# Side-chain substitutions in a minibinder against YfjF

Our target is the UPF0125 protein YfjF from Salmonella typhimurium.

Target sequence: MPDKLVVEVAYALPEKQYLQRVTLEEGATVEEAIRASGLLELRTDIDLAKNKVGIYSRPVKLTDTVQDGDRVEIYRPLIADPKALRRQRAEKSAGR

Starting minibinder: GLSEEEKREYLASGEDDTYFQNMGLNFIFMLFQYGAPLKKMAKYVRKKGPKAARKKYEKYFKKMPKRYRKAIELNEEKLLEFLVEQVKKQ

Co-folded model of the target and the binder:
Amino acid sequence: MPDKLVVEVAYALPEKQYLQRVTLEEGATVEEAIRASGLLELRTDIDLAKNKVGIYSRPVKLTDTVQDGDRVEIYRPLIADPKALRRQRAEKSAGR
Amino acid sequence: GLSEEEKREYLASGEDDTYFQNMGLNFIFMLFQYGAPLKKMAKYVRKKGPKAARKKYEKYFKKMPKRYRKAIELNEEKLLEFLVEQVKKQ
Repeated sequence: MPDKLVVEVAYALPEKQYLQRVTLEEGATVEEAIRASGLLELRTDIDLAKNKVGIYSRPVKLTDTVQDGDRVEIYRPLIADPKALRRQRAEKSAGR
Repeated sequence: GLSEEEKREYLASGEDDTYFQNMGLNFIFMLFQYGAPLKKMAKYVRKKGPKAARKKYEKYFKKMPKRYRKAIELNEEKLLEFLVEQVKKQ
């Protein structure tokens, strides 16, 4: 029988931190961990099509597998428009 | 506009303020969970600098998973400065 995995799923904001522990089957994916955590129901602002994710500050794909003891991290929203991001950087540079 | 791969490479570089802020927030959260004295650490960074603080508080970095330490190793001093900024906002 495959062993169970225990992972944490974190969503850290400046003023509030969420941490859930989930038990998963061996071979579970990052997406499965996040969905099992209940964070998507708790924080409706999380959208896996937009929010990036990582494990211990290393970016990963939703389809990557997790290991026992991993901490999956959901990163707070990025700028949705790449042009807006470049414009934002240009404005910051001009201000310096 | 940027392709999806270019966006990932750009964000993964650690140069985007948004990406670095997420790294910093998770860094602080991990220190908090290990019982690190965040206000004392921030004060020490201000007085002695981040390099000295890294040495003084080494035991909390040693508690971090090896994969995490590898991921942050080039940014440790910046992350300690980020801690100072976050404590100052209180």

Every structure and every change in binding here comes from computation rather than measurement.

## 1. E4D/A12M/Q33W

We begin with the starting binder as our current lead. Its E4 and A12, in helix 1, have no stable target contacts, while Q33 in helix 2 hydrogen-bonds to target R71.

Following E4D/A12M/Q33W, the complex shows greatly impaired predicted binding. No reliable binding arrangement emerges. Replacing a polar contact with bulky tryptophan may be responsible, but we cannot separate the three substitutions.

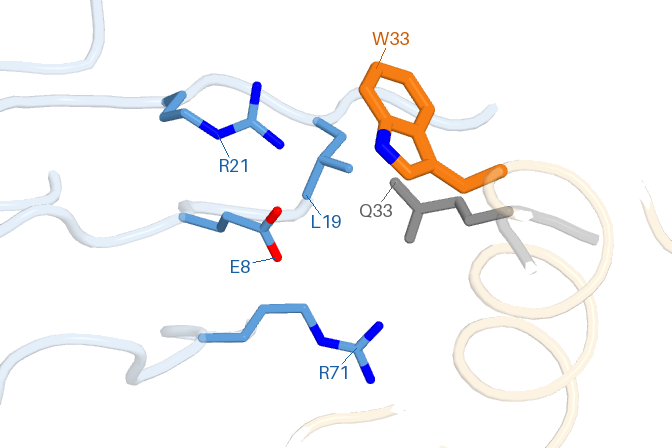
Q33W near target E8, L19, R21 and R71, with the old side chain gray, the new one orange and target residues blue. Dashes in these pictures mark polar contacts in a single prediction; the text follows the consensus of the predictions, so the two can differ.

## 2. T18V/Q33D

Both sites lie in binder helix 2, where T18 rests against target L78 and Q33 bonds to target R71.

T18V/Q33D underperforms the current lead in the prediction, and its placement is uncertain. Aspartate could pair with arginine, but it may be too short here; valine, meanwhile, removes a hydroxyl.

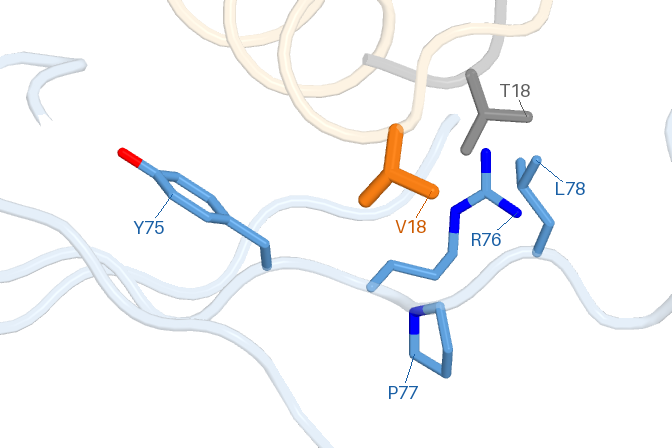
T18V beside target Y75, R76, P77 and L78.

## 3. T18Y/N22F/N26Q

Along binder helix 2, T18 touches target L78 and N26 touches target E73. Between them, N22 lies against target Y75 and hydrogen-bonds to the backbone of target R76.

So, this variant versus the current lead: it is predicted to bind far more weakly. It finds no dependable position. Phenylalanine cannot make asparagine's side-chain hydrogen bond, and two new rings may crowd the interface.

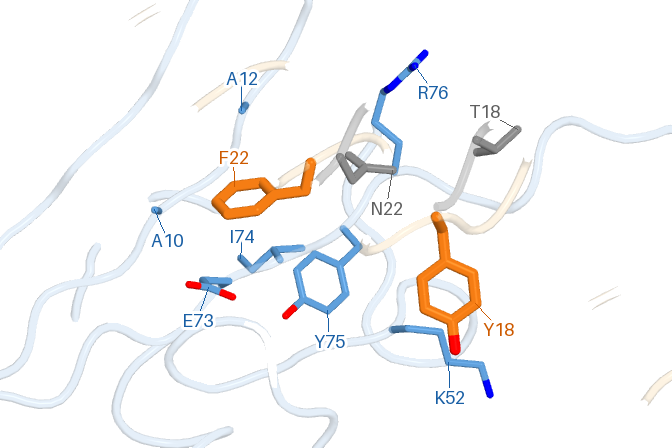
N22F and T18Y near target K52, E73, Y75 and R76.

## 4. N22I/N26Y

Now only the binder's two asparagines change: N22, which meets target Y75 and R76, and N26, which meets target E73.

The N22I/N26Y variant is expected to bind much worse. We have no trustworthy geometry to inspect, but both substitutions remove compact amides that may suit the target's polar groups here.

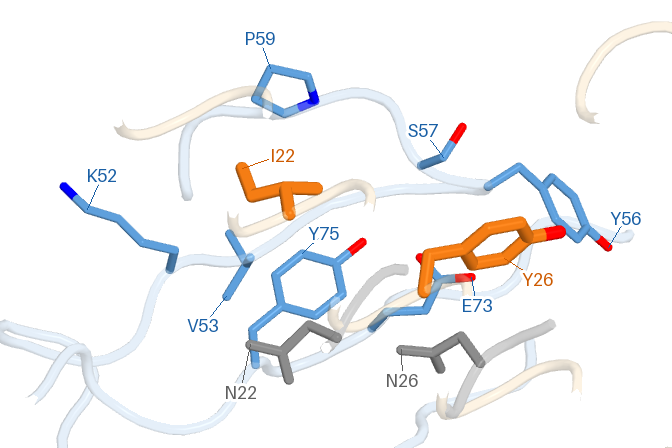
N26Y and N22I near target Y56, S57, E73 and Y75.

## 5. E4Q/T18E

Here the binder loses a negative charge at E4, which has no lasting partner, and gains one at T18, which touches target L78.

The computed interface for E4Q/T18E is better than the current lead's, so we carry both forward. The binder shifts: E18 forms a salt bridge with target K52 and lies against target P77 and L78, while binder L25 reaches target R76. Glutamate plausibly helps by combining a charged tip with a stem that can pack, though it is not tested alone.

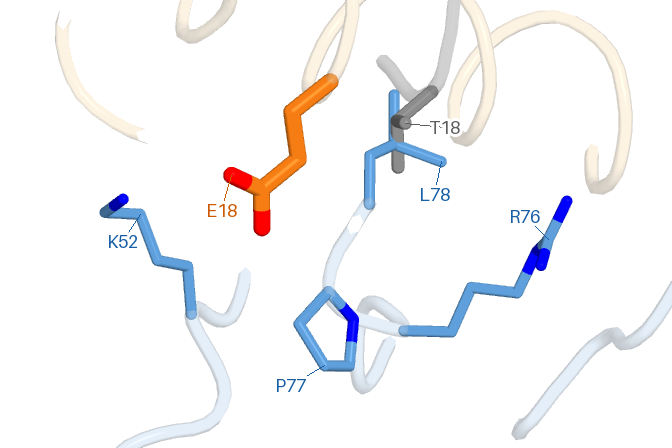
T18E with target K52, R76, P77 and L78.

## 6. D17P/F32K

Toward opposite ends of binder helix 2, D17 grazes target L78 and F32 has no consistent contact.

Predicted binding after D17P/F32K improves, and this becomes the current lead. Binder P17 settles against target L78, binder K32 hydrogen-bonds to target Q17, and binder E18 gains a hydrogen bond to the target's L78 backbone. Proline often suits the start of a helix and offers leucine a nonpolar surface, but either substitution could be helping.

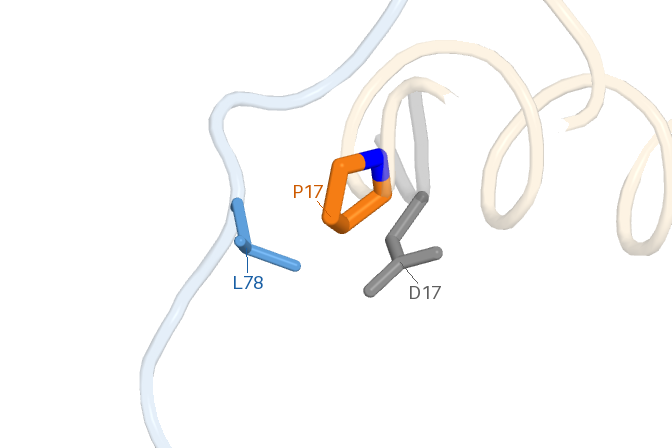
D17P beside target L78.

## 7. E18F/N26R

Binder E18 now engages target K52, P77 and L78, and binder N26 sits against target E73.

Following E18F/N26R, the modelled complex shows severely impaired binding, with no convincing docking. You might expect arginine to pair with target E73, but perhaps it is too long; phenylalanine also gives up glutamate's polar contacts.

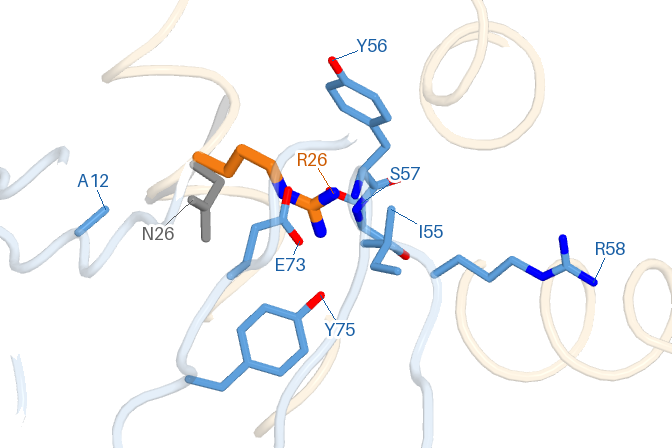
N26R, laid onto the earlier design's pose, near target Y56, S57, E73 and Y75.

## 8. N22Q/Y68V

We lengthen binder N22, which bonds to the target's R76 backbone, and shrink Y68 in helix 5, which leans on target Y56.

N22Q/Y68V falls far below the current lead in the prediction, and its orientation is unresolved. Glutamine keeps the amide but may put it out of register, while valine sacrifices aromatic packing.

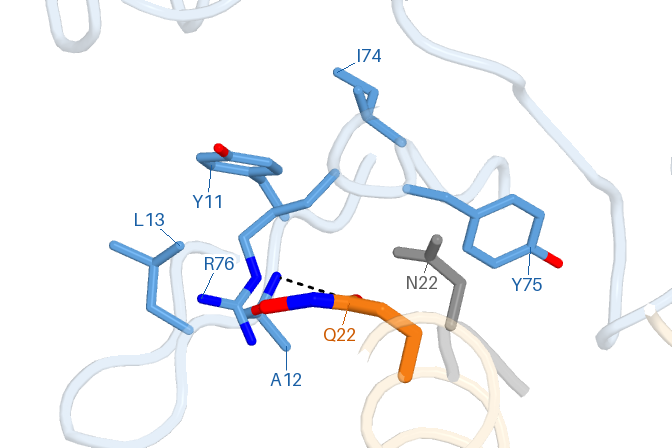
N22Q near target A12, I74, Y75 and R76.

## 9. S13L/M30L/E81K

Binder S13 in helix 1 brushes target P59, and M30 in helix 2 brushes target Y56 and R71. E81 in helix 5 has no regular partner.

So, this variant versus the current lead: it is predicted to bind tighter, and we keep all three substitutions. Binder L13 now packs against target P59, L30 only skims target R71, and K81 remains unengaged. The nonpolar contact with proline seems the likeliest explanation, though it is not isolated.

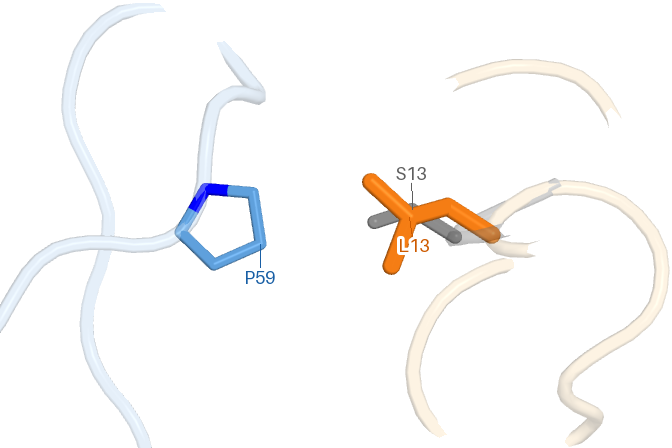
S13L beside target P59.

## 10. E18A/K32L

In the current lead, E18 rests on target P77 and L78, and K32 hydrogen-bonds to target Q17.

The E18A/K32L variant is expected to bind far worse. Binder A18 retains only target L78, binder L32 hardly reaches target Q17, and binder A71 leaves target S57. Reduced packing and the missing hydrogen bond may both contribute.

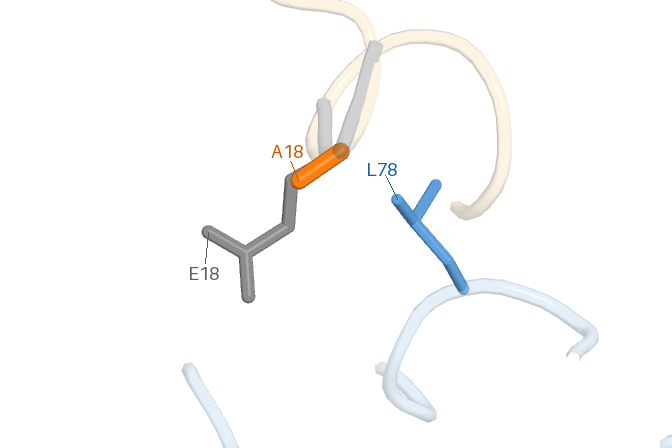
E18A beside target L78, with the old binder laid onto the new pose.

## 11. Y10W/E18Y/K32N

Again we change binder E18, on target P77 and L78, and binder K32, bonded to target Q17. We also replace Y10 in helix 1, which grazes target S57 and R58.

The computed interface is worse than the current lead's. Yet binder W10 packs against both those neighbours, and N32 keeps the bond to target Q17. Binder Y18 hydrogen-bonds to the backbones of target K52 and Y75 and packs along the target loop through L78. Binder A71 loses target S57, but the contacts do not really explain the decline.

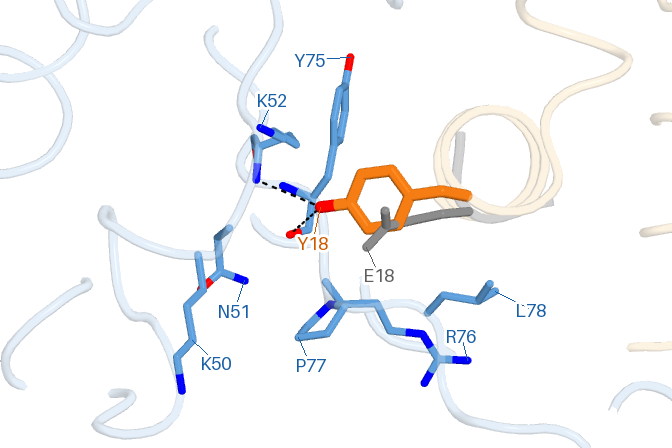
E18Y among target K52, Y75, R76, P77 and L78.

## 12. L25I

Binder L25, midway along helix 2, nestles against target A12, L13, P14 and R76.

Predicted binding after L25I deteriorates sharply. Isoleucine keeps only target A12 and P14. Despite some gains elsewhere, binder N22 loses its hydrogen bond to the target backbone and binder E18 loses target P77. These side chains are isomers, so shape is the likely issue: branching next to the backbone seems to fit this patch poorly.

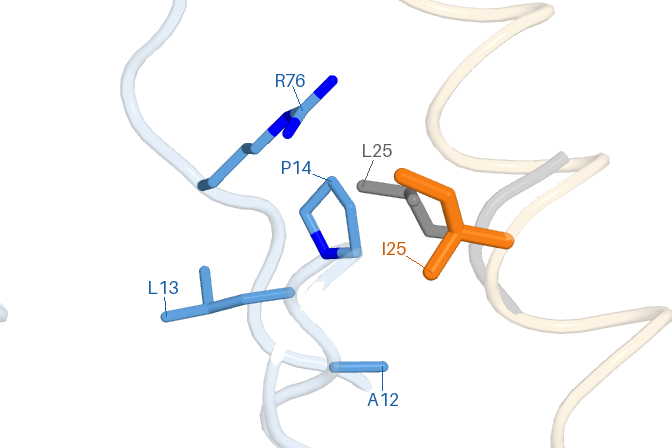
L25I against target A12, L13, P14 and R76.

## 13. M23Y/L25I

The same substitution at binder L25, on the patch around target P14, now accompanies one at M23 in helix 2, which lightly touches target S57.

Following M23Y/L25I, the complex shows greatly impaired predicted binding. Binder Y23 packs against target S57, but I25 only skims target A12 and R76, and binder N22 again loses its hydrogen bond. The added packing apparently cannot compensate.

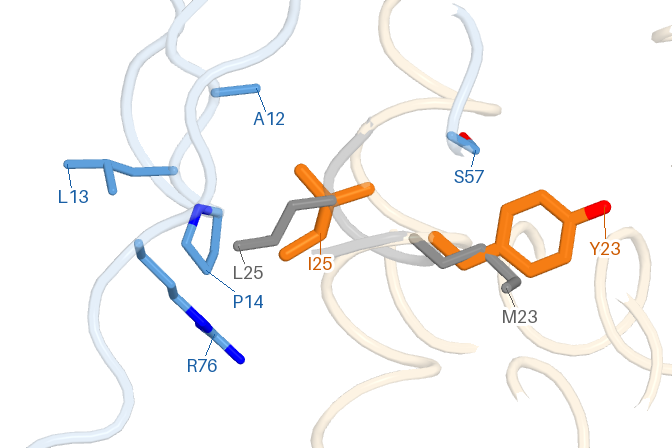
L25I and M23Y with target A12, L13, P14, S57 and R76.

## 14. A71I

Over in binder helix 5, A71 sits against target S57.

A71I outperforms the current lead in the prediction and takes its place. Isoleucine itself only brushes target Y56 and S57. Elsewhere, binder Y10, Q21 and F29 gain contacts with target R58, R76 and K16 respectively, while binder L25 and F29 give up others. The larger side chain may adjust how the binder sits, since its own contacts explain little.

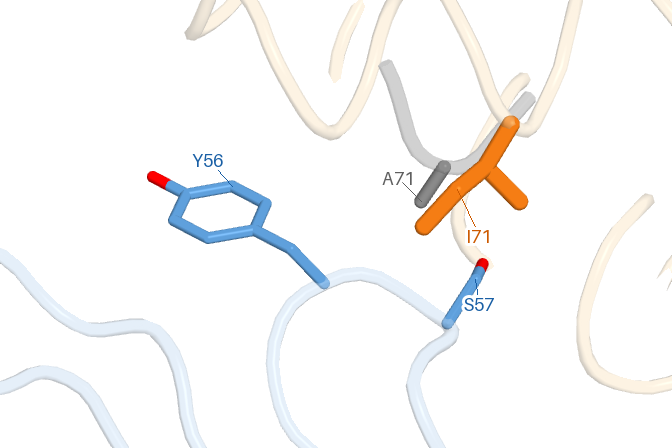
A71I beside target Y56 and S57.

## 15. N22Y/P65F

Binder N22 still meets target Y75 and the R76 backbone, while P65, in a binder loop, rests on target Y56.

So, N22Y/P65F versus the current lead: the variant is predicted to bind much more weakly. It cannot be placed reliably. Tyrosine may be too large for asparagine's site, and losing proline may loosen the loop.

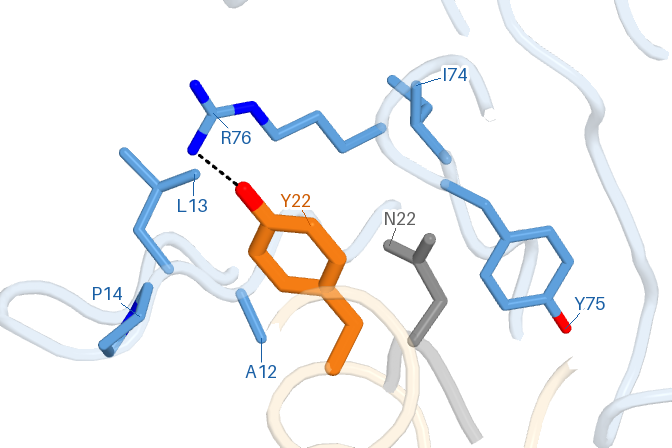
N22Y near target A12, P14, Y75 and R76.

## 16. L25I/P65Y

Here binder L25 contacts target A12, L13 and P14, and binder P65 contacts target Y56.

The L25I/P65Y variant is expected to bind far worse. Binder I25 keeps those partners, but Y65 finds no stable contact, and binder N26 and Q33 lose target E73 and E8 respectively. Because L25I is costly alone, we cannot tell how much P65Y matters.

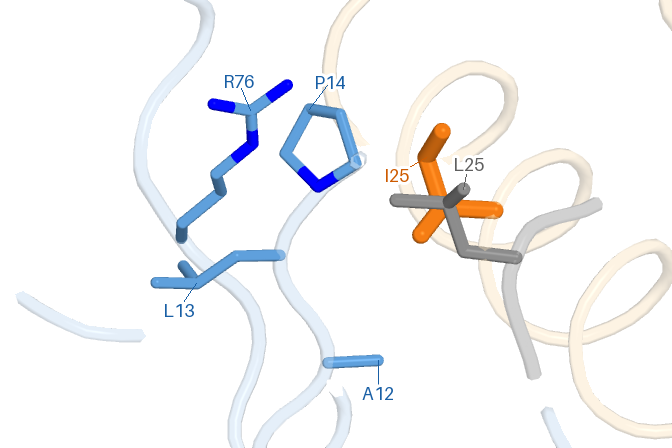
L25I near target A12, L13, P14 and R76.

## 17. E18M/N26W

Binder E18 lies against target P77 and L78, hydrogen-bonding to the latter's backbone, and binder N26 touches target E73.

The computed interface for E18M/N26W is far worse than the current lead's. The binder shifts, with M18 packing broadly but making no hydrogen bond, and W26 meeting target A10 and A12. Binder Q21 and F29 lose contacts, suggesting that the added bulk displaces helix 2.

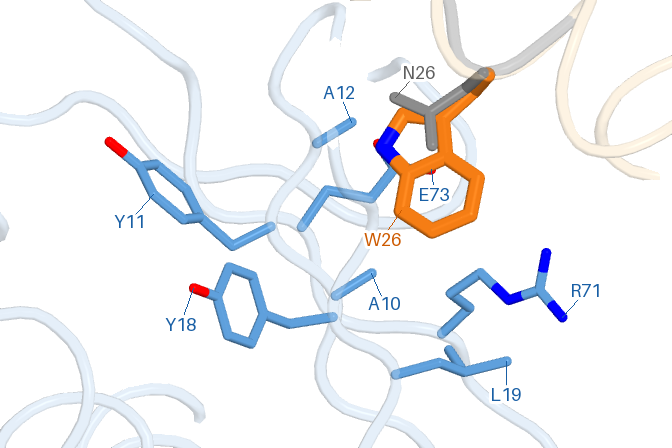
N26W near target A10, A12, R71 and E73, with the old binder laid onto the new pose.

## What the predictions favor

Design 14 is our overall best, predicted to bind far better than the start. It carries E4Q/S13L/D17P/T18E/M30L/F32K/A71I/E81K.

Its sequence: GLSQEEKREYLALGEDPEYFQNMGLNFIFLLKQYGAPLKKMAKYVRKKGPKAARKKYEKYFKKMPKRYRKIIELNEEKLLKFLVEQVKKQ

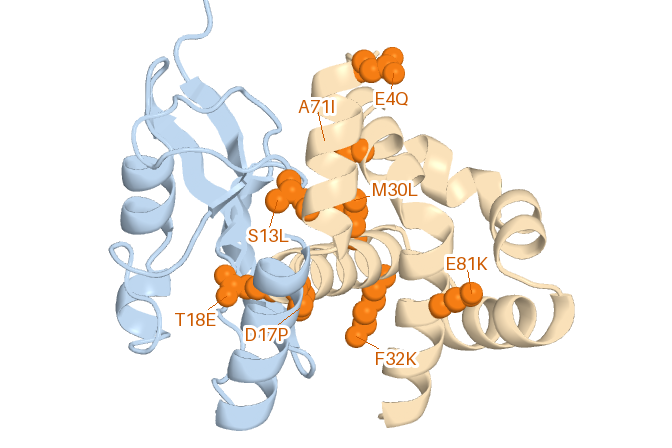
The final complex, with the target pale blue, the binder pale orange and side chains that differ from the start as orange spheres.

So what does YfjF want? The predictions favor an interface built on binder helix 2: glutamate at 18 against target P77 and L78, asparagine at 22 bonding to the target's R76 backbone, leucine at 25 on target A12, L13 and P14, and asparagine at 26 beside target E73. Binder Q21 and Q33 add hydrogen bonds, and F29 adds aromatic packing.

On the flanks, they favor binder Y10 and L13 against target P59, binder P65 and Y68 against target Y56, and isoleucine over alanine at binder position 71. Binder P17 and K32 are favored as a pair.

They disfavor isoleucine at binder position 25, larger replacements for the asparagines at 22 and 26, and giving up E18, although only the first is tested alone. Along this helix, the predictions favor precise shape and well-placed polar groups over extra bulk.